Side-chain preferences of a nanobody designed against an SCP2 domain

The target is an SCP2 domain-containing protein from a Planctomycetota bacterium.

Target sequence: MSDDLAAAFADLQSRYKPNVLDQELSFYFSLGDDPGQKWTARLTPEAMEFSRGKTEGCDVFLKTDEDLFLQLIRGQYKPSMMDFMSGKISSNDPLKLTLLKDCFSR

Starting nanobody, numbered sequentially along the chain: QVQLQESGGGLVQTGGSLRLSCKASGRFFRYFAMAWSRQAPGKQREFVASIRAVDDKTYYSGSVKGRFTVSRDNAKETVYLQMNDLKPEDSAVYYCAATFDLFFDGPGDDYDYWGRGTQVTVSS

A model of the two together, with the target as the first chain:
């Protein structure tokens, strides 16, 4: 499970588009019930960095289970407003997911 | 669960201007990319303009670029279409549409919610 997530973040990093963002944007991911499934990503105009664990003061959090997260970043899961209302996927700033999507090549 | 109501259509002379409004009902307006499409008789519905929620980035069809301006007011839950330098070929029913911002991929007709439309008629 964590091997799949590490590979997914490395894949995202390899597809990162520089100069799409004009400021840093940081994300905290809580992916499932396992406390070890917490991840931080820092997106800058130059690059993406990621690590296990929570970093204080991230701009955006995203909470969902691991399988849905993998489907989301692969374009296989299309969240509905009901999914956000029910907590199947949750975020303090769902709009920033659009910016996240902008940053990665297909 | 989102209802869209267009207004502001009517009859206008070539070269004139109109401003369309689309009022949304529902507490999730700020999460939606908003769009305008139009359909003239005997033609397929076509994309006109859109604005996404995260950063207000706008997109226009080539036929209206430079003449039409889309904008939004989240406090009023309203999207606008300012139409300048109108031509007879702009005559159509104009529809307001919405989809969740994350699904927005630019121009197209894959929107979750649609209004009932407002008629714009441009006389020569």
């Amino acid at each position: 499970m964590s091997d799949d997530l590490a590979a997914a973040f490395a894949d995202l990093q390899s597809r990162y588009k520089p100069n799409v963002l004009d400021q840093e944007l940081s994300f905290y991911f809580s992916l499932g019930d396992d406390p070890g499934q917490k991840w931080t990503a820092r997106l800058t105009p130059e690059a993406m960095e990621f690590s296990r664990g929570k970093t204080e003061g991230c701009d955006v959090f995203l909470k969902t289970d691991e399988d849905l997260f993998l489907q989301l970043i692969r374009g296989q899961y299309k969240p509905s407003m009901m999914d956000f209302m029910s907590g199947k996927i949750s975020s303090n700033d769902p709009l920033k997911l659009t910016l996240l999507k902008d940053c990665f090549s297909r | 669960q989102v209802q869209l109501q267009e207004s502001g259509g009517g009859l206008v002379q070539t070269g004139g201007s109109l401003r369309l409004s689309c009022k949304a009902s529902g507490r999730f307006f700020r999460y939606f990319a908003m769009a305008w499409s139009r359909q003239a008789p005997g033609k397929q519905r076509e994309f006109v303009a859109s604005i996404r929620a995260v950063d207000d980035k706008t997109y226009y069809s080539g036929s209206v670029k430079g003449r039409f301006t889309v904008s939004r007011d989240n406090a009023k839950e309203t999207v606008y279409l300012q139409m300048n330098d109108l031509k007879p070929e702009d005559s159509a029913v104009y529809y307001c549409a919405a989809t969740f911002d994350l699904f927005f991929d630019g121009p197209g007709d894959d929107y979750d919610y649609w209004g009932r439309g407002t008629q714009v008629t441009v006389s020569s």

Every structure and binding effect described here is a computational prediction, not a measurement.

Round 1 substitutes R to M at position 30, in the binder's CDR1, and predicted binding falls relative to the parent, the best design so far. R30 only grazes target L95, yet the variant cannot be placed reliably on the target. So faint a contact does not explain the loss.

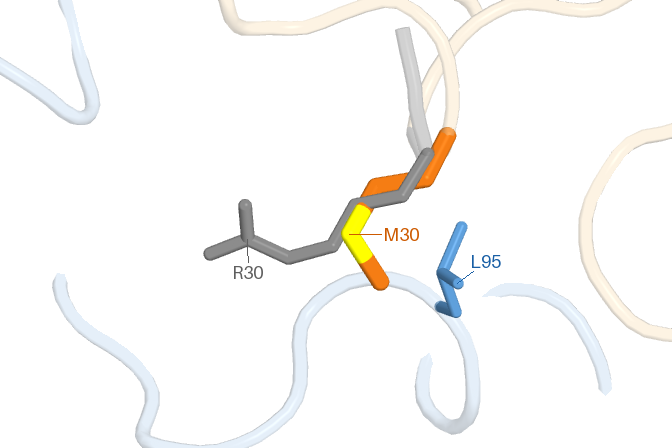
R to M at position 30 beside target L95, with the old side chain in gray, the new in orange and the target in blue. Dashes in these pictures mark polar contacts in a single prediction; some don't hold up in repeat predictions, and the text doesn't count them.

Round 2 tries F to I at position 32, also in CDR1, which by the model's reckoning gives a weaker binder. F32 rests against target M81, whereas the variant has no dependable pose. The shorter, branched isoleucine may not replace the ring's broad surface.

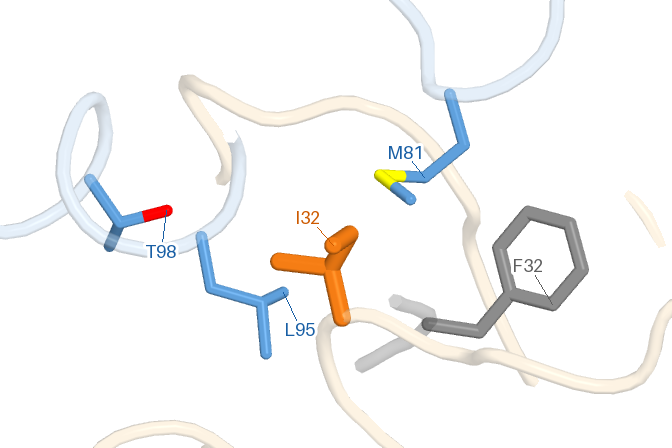
F to I at position 32, with target M81, L95 and T98.

In round 3, F to L at position 100 and D to R at position 101, both in CDR3, seem to enhance predicted affinity greatly. F100 lay against target M81 and F84; L100 contacts M81 and M82 and forms a backbone-to-backbone hydrogen bond with M81. D101 touched target L95 and hydrogen-bonded to T98, while R101 merely brushes P79 and S80.

Elsewhere, binder L102 gains a backbone-to-backbone hydrogen bond with target P79 and packing against S80, and binder R52 reaches target T98. Binder F28 and F103 lose target M81 and K78, respectively. The loop appears to reseat along the target's backbone, though neither substitution can be credited alone. Both pass into the new parent.

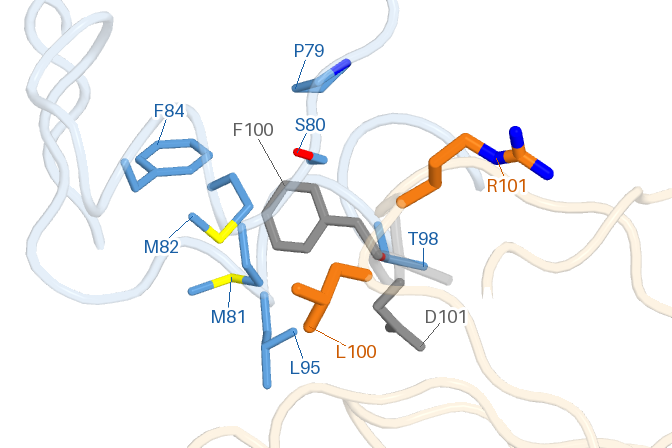
F to L at position 100 and D to R at position 101, with target P79 to M82, F84, L95 and T98.

Round 4 combines R to I at position 30 with F to G at position 103, in CDR3. Predicted affinity stands far below the parent's, with no credible pose. R30 hardly meets target L95, but F103 nestles among target L72, P79, L97, T98 and K101. Removing that ring is the likelier cause, although the pair cannot establish it.

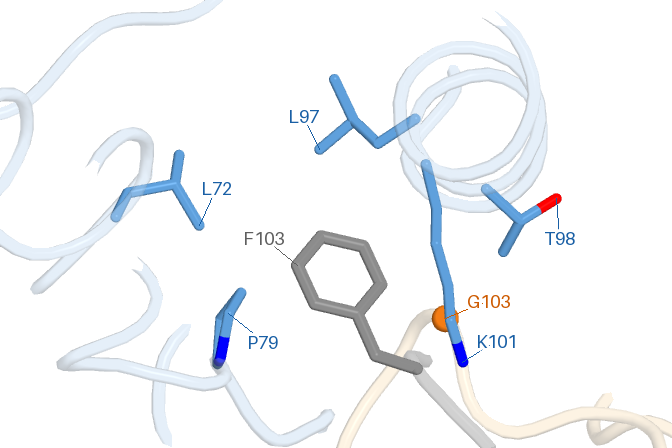
F to G at position 103, with target L72, P79, L97, T98 and K101.

Round 5 brings F to V at position 103 and D to E at position 105, and computed affinity worsens sharply. The complex is too uncertain to interpret. Valine probably falls short of the surface F103 covers, while glutamate lengthens an acid that scarcely reaches target K101. Their effects are not separated.

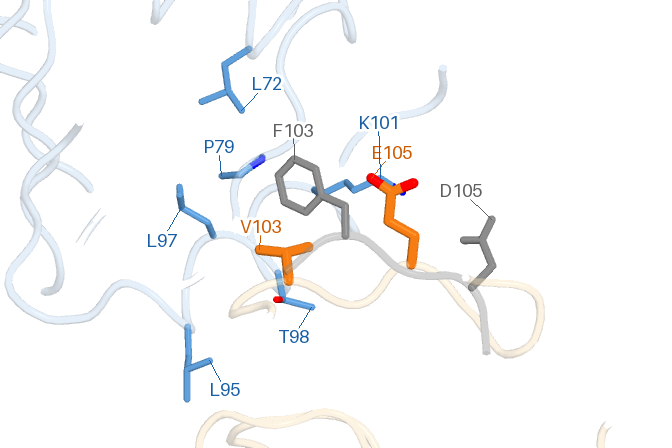
F to V at position 103 and D to E at position 105, laid onto the parent's pose near target L72, P79, L97 and K101.

With F to G at position 103 alone, in round 6, the nanobody ends up a much weaker predicted binder, again without a settled pose. Losing the ring's packing, perhaps with added loop flexibility, is therefore enough for a large drop without any change at position 30.

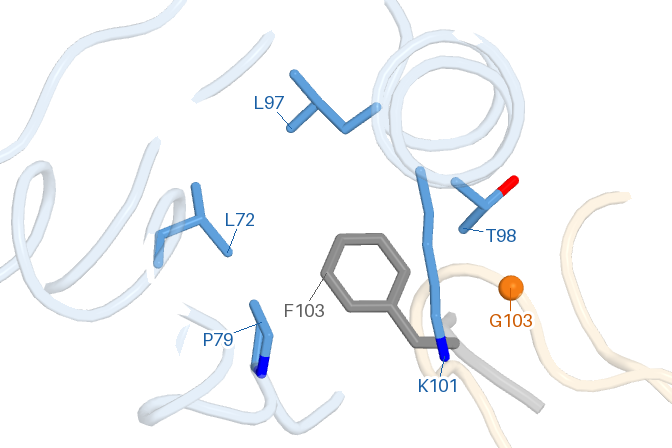
The single substitution F to G at position 103, with target L72, P79, L97, T98 and K101.

Round 7 makes F to K at position 103, and predicted binding is far down on the parent. No trustworthy pose emerges. Lysine has length, but it would bring a positive charge to a largely nonpolar patch beside target K101, suggesting that reach alone is insufficient.

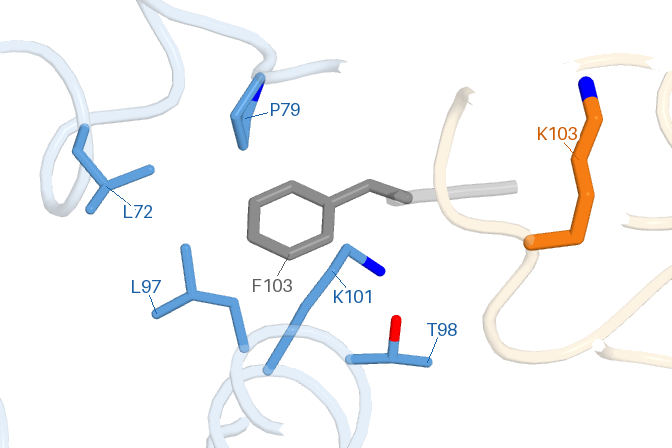
F to K at position 103, overlaid on the parent's pose with target L72, P79, L97 and K101.

Round 8 alters CDR2 with R to W at position 52 and D to G at position 55, a variant the model rates much weaker and cannot position with confidence. R52 lies against target T98 and forms a salt bridge with D102, which tryptophan cannot reproduce. D55 only skims target L99, so the lost bridge is the more plausible, but unisolated, cause.

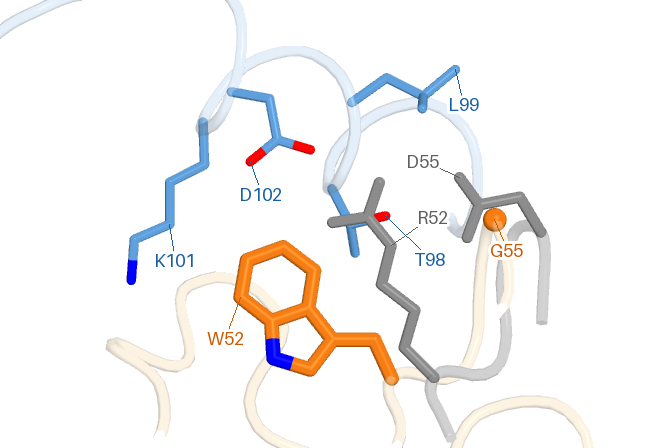
R to W at position 52 and D to G at position 55, with target T98, L99, K101 and D102.

In round 9, F to S at position 103 seems to diminish predicted affinity severely, leaving the binding mode unresolved. Small, polar serine presumably leaves target L72, P79 and L97 uncovered, much as glycine would.

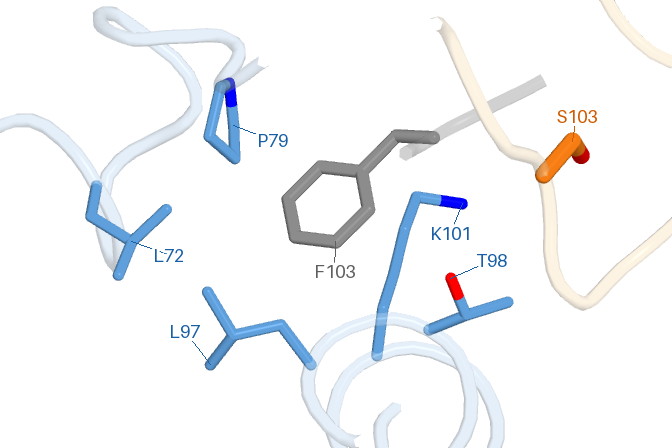
F to S at position 103, superimposed on the parent's pose with target L72, P79, L97 and K101.

Round 10 pairs Y to M at position 31 with F to Y at position 103. Modelled affinity lies far below the parent's, and the pose is uncertain. Binder Y31 covers target M81 and L95, which methionine may do less well. Tyrosine keeps the ring at 103 but adds a hydroxyl that could be costly to bury. Either or both may be responsible.

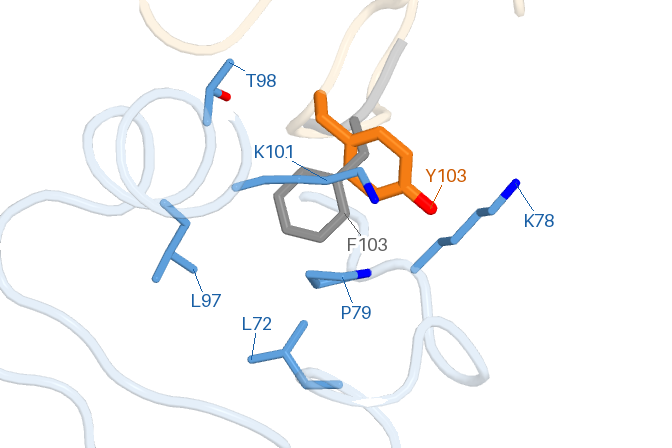
F to Y at position 103, with target L72, K78, P79, L97, T98 and K101.

Round 11 introduces D to G at position 56, in CDR2, and predicted affinity improves. Neither residue contacts the target consistently, so direct interactions do not explain the gain. Glycine might ease the loop's turn, or removing the charge might help. G56 joins L100 and R101 in the parent.

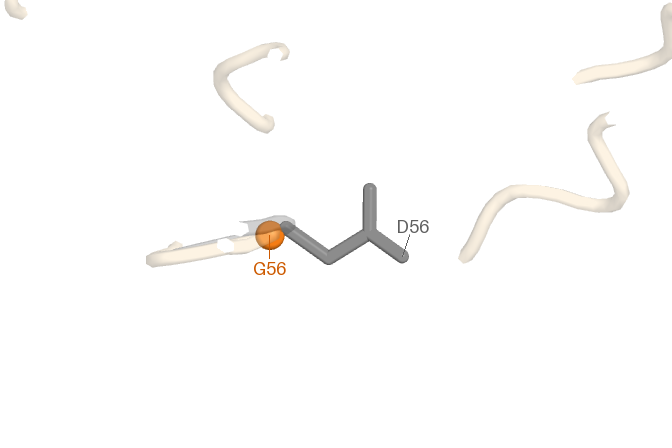
D to G at position 56, with no target residue close enough to be drawn.

Given R to S at position 52 and L to R at position 102 in round 12, the nanobody becomes a far weaker predicted binder with no reliable pose. Serine cannot keep the salt bridge to target D102. Binder L102 contacts target P79, S80, M81, F84, L95 and L97, and its backbone hydrogen-bonds to P79 and T98, so two well-connected residues are lost together.

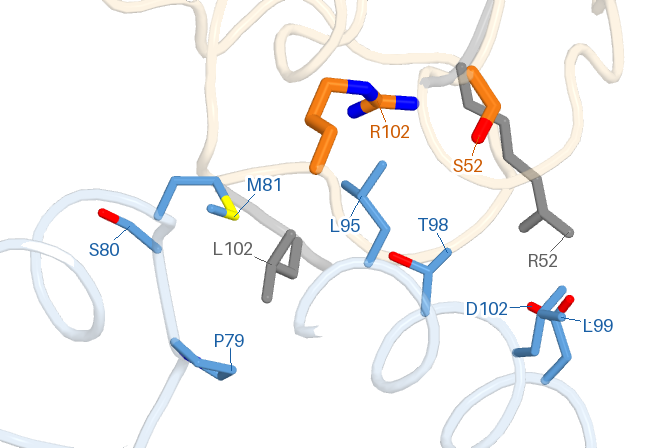
L to R at position 102 and R to S at position 52, laid onto the parent's pose near target P79, M81, L95, T98 and D102.

Round 13 tests L to R at position 102 alone: predicted binding is again far down, and the placement doubtful. This substitution suffices even with binder R52 present. The mostly hydrophobic pocket around the leucine probably cannot accommodate a long, charged side chain.

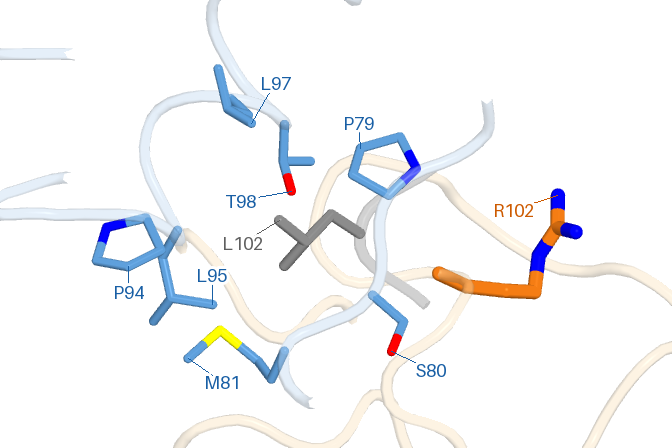
L to R at position 102, overlaid on the parent's pose with target P79, M81, L95 and L97.

Round 14 makes L to Q at position 100 and F to L at position 103, which the model judges a much weaker binder. Q100 keeps the backbone hydrogen bond to target M81 but loses the packing against M81 and M82. L103 retains target P79, L97 and K101 and adds a backbone hydrogen bond to K101, yet no longer reaches L72. Binder L102 also trades target L95 and L97 for P94. Together, these changes suggest that hydrogen bonds do not compensate for thinner hydrophobic packing.

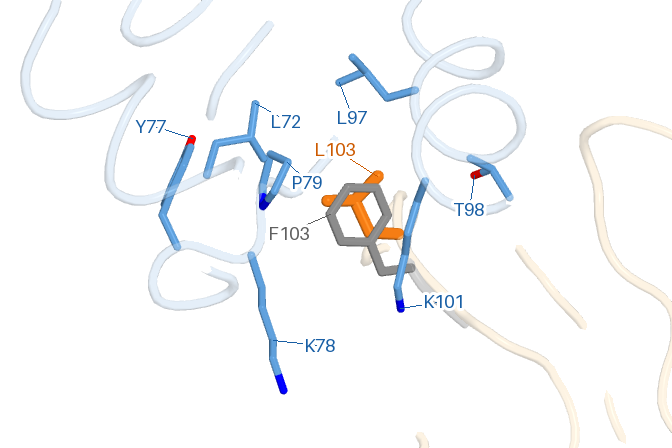
F to L at position 103, with target L72, Y77, K78, P79, L97, T98 and K101.

In round 15, D to K at position 105 seems to reduce predicted affinity greatly, and no convincing complex forms in the model. In the current parent, D105 makes a salt bridge with target K101. Reversing the charge likely turns that attraction into repulsion.

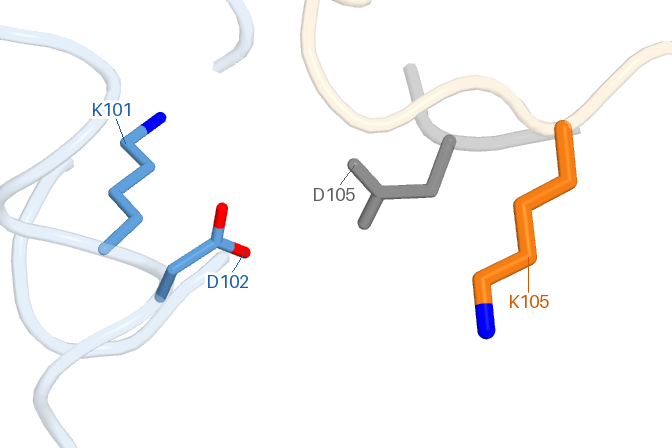
D to K at position 105, with target K101 and D102.

After A to S at position 53 and L to S at position 102, in round 16, expected affinity stands far below the parent's, without a dependable pose. Binder A53 touches target L95, and L102 fills the neighbouring pocket. Both sites become polar, and the pocket would be left underfilled, though the share of each is unknown.

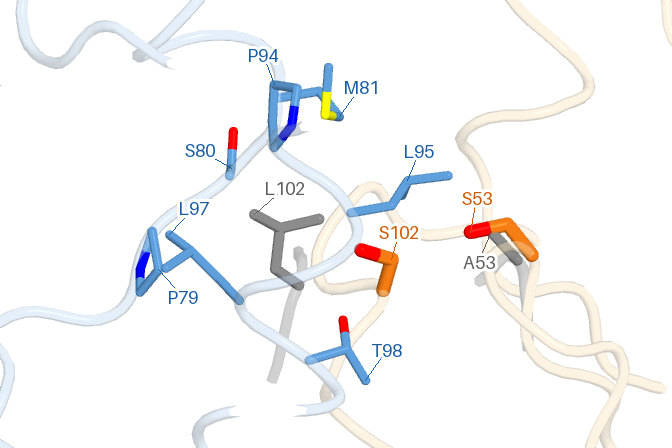
L to S at position 102 and A to S at position 53, superimposed on the parent's pose with target P79, M81, L95 and L97.

Round 17 substitutes V to I at position 54, in CDR2, and predicted affinity worsens. Both side chains sit against target L95, T98 and L99, so the contacts offer no explanation. The extra carbon may crowd an already snug fit.

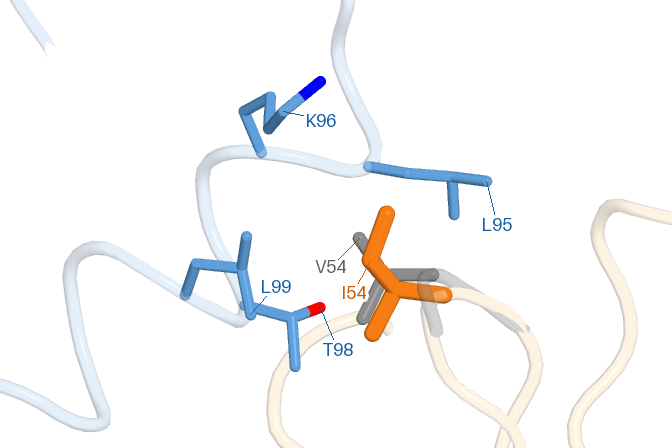
V to I at position 54, with target L95, K96, T98 and L99.

With A to P at position 53 and L to I at position 100, round 18 yields a much weaker predicted binder whose pose is unresolved. Proline could distort CDR2 where A53 meets target L95. Isoleucine branches closer to the backbone than leucine and could disturb the hydrogen bond and packing at target M81. Neither possibility is isolated.

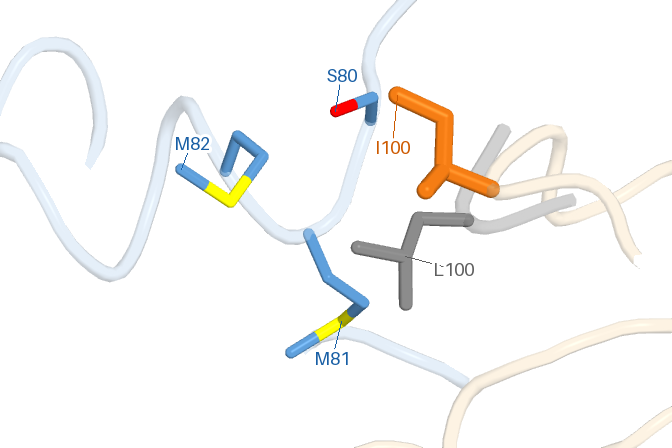
L to I at position 100, laid onto the parent's pose with target S80, M81 and M82.

The best design overall is that of round 11, carrying G56, L100 and R101. It is predicted to bind far better than the starting nanobody, although its modelled interface is only moderately confident.

Final sequence: QVQLQESGGGLVQTGGSLRLSCKASGRFFRYFAMAWSRQAPGKQREFVASIRAVDGKTYYSGSVKGRFTVSRDNAKETVYLQMNDLKPEDSAVYYCAATLRLFFDGPGDDYDYWGRGTQVTVSS

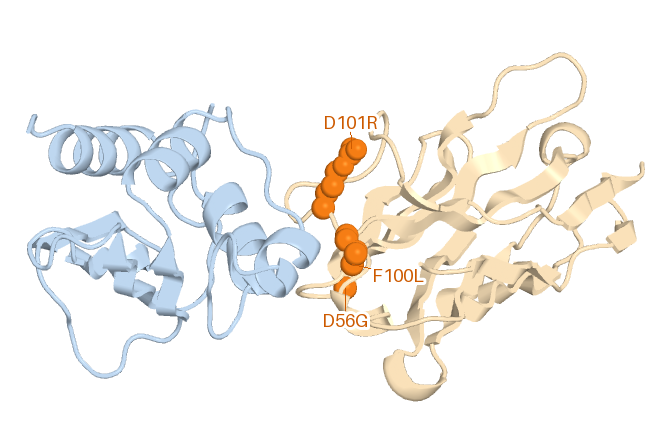
The whole final complex, with the target pale blue, the binder pale orange and side chains that differ from the start as orange spheres.

The predictions favor a CDR3 that presents fitted hydrophobic side chains while its backbone hydrogen-bonds to target P79, M81 and T98. Binder position 102 suits leucine, set among target P79, M81, F84, L95 and L97, and position 103 suits phenylalanine, which reaches target L72. Leucine at binder position 100 covers target M81 and M82, though its benefit appears only together with R101.

Around this core, the models favor aromatic residues at binder positions 31 and 32 and compact nonpolar ones at 53 and 54, against target L95. Arginine at 30 and glycine at 56 are preferred for reasons the contacts leave open. Two salt bridges complete the interface, binder R52 to target D102 and binder D105 to target K101, with only the latter probed by a single substitution. The predictions argue against small or charged residues at binder position 103, positive charge at 102 or 105, and added bulk at 54.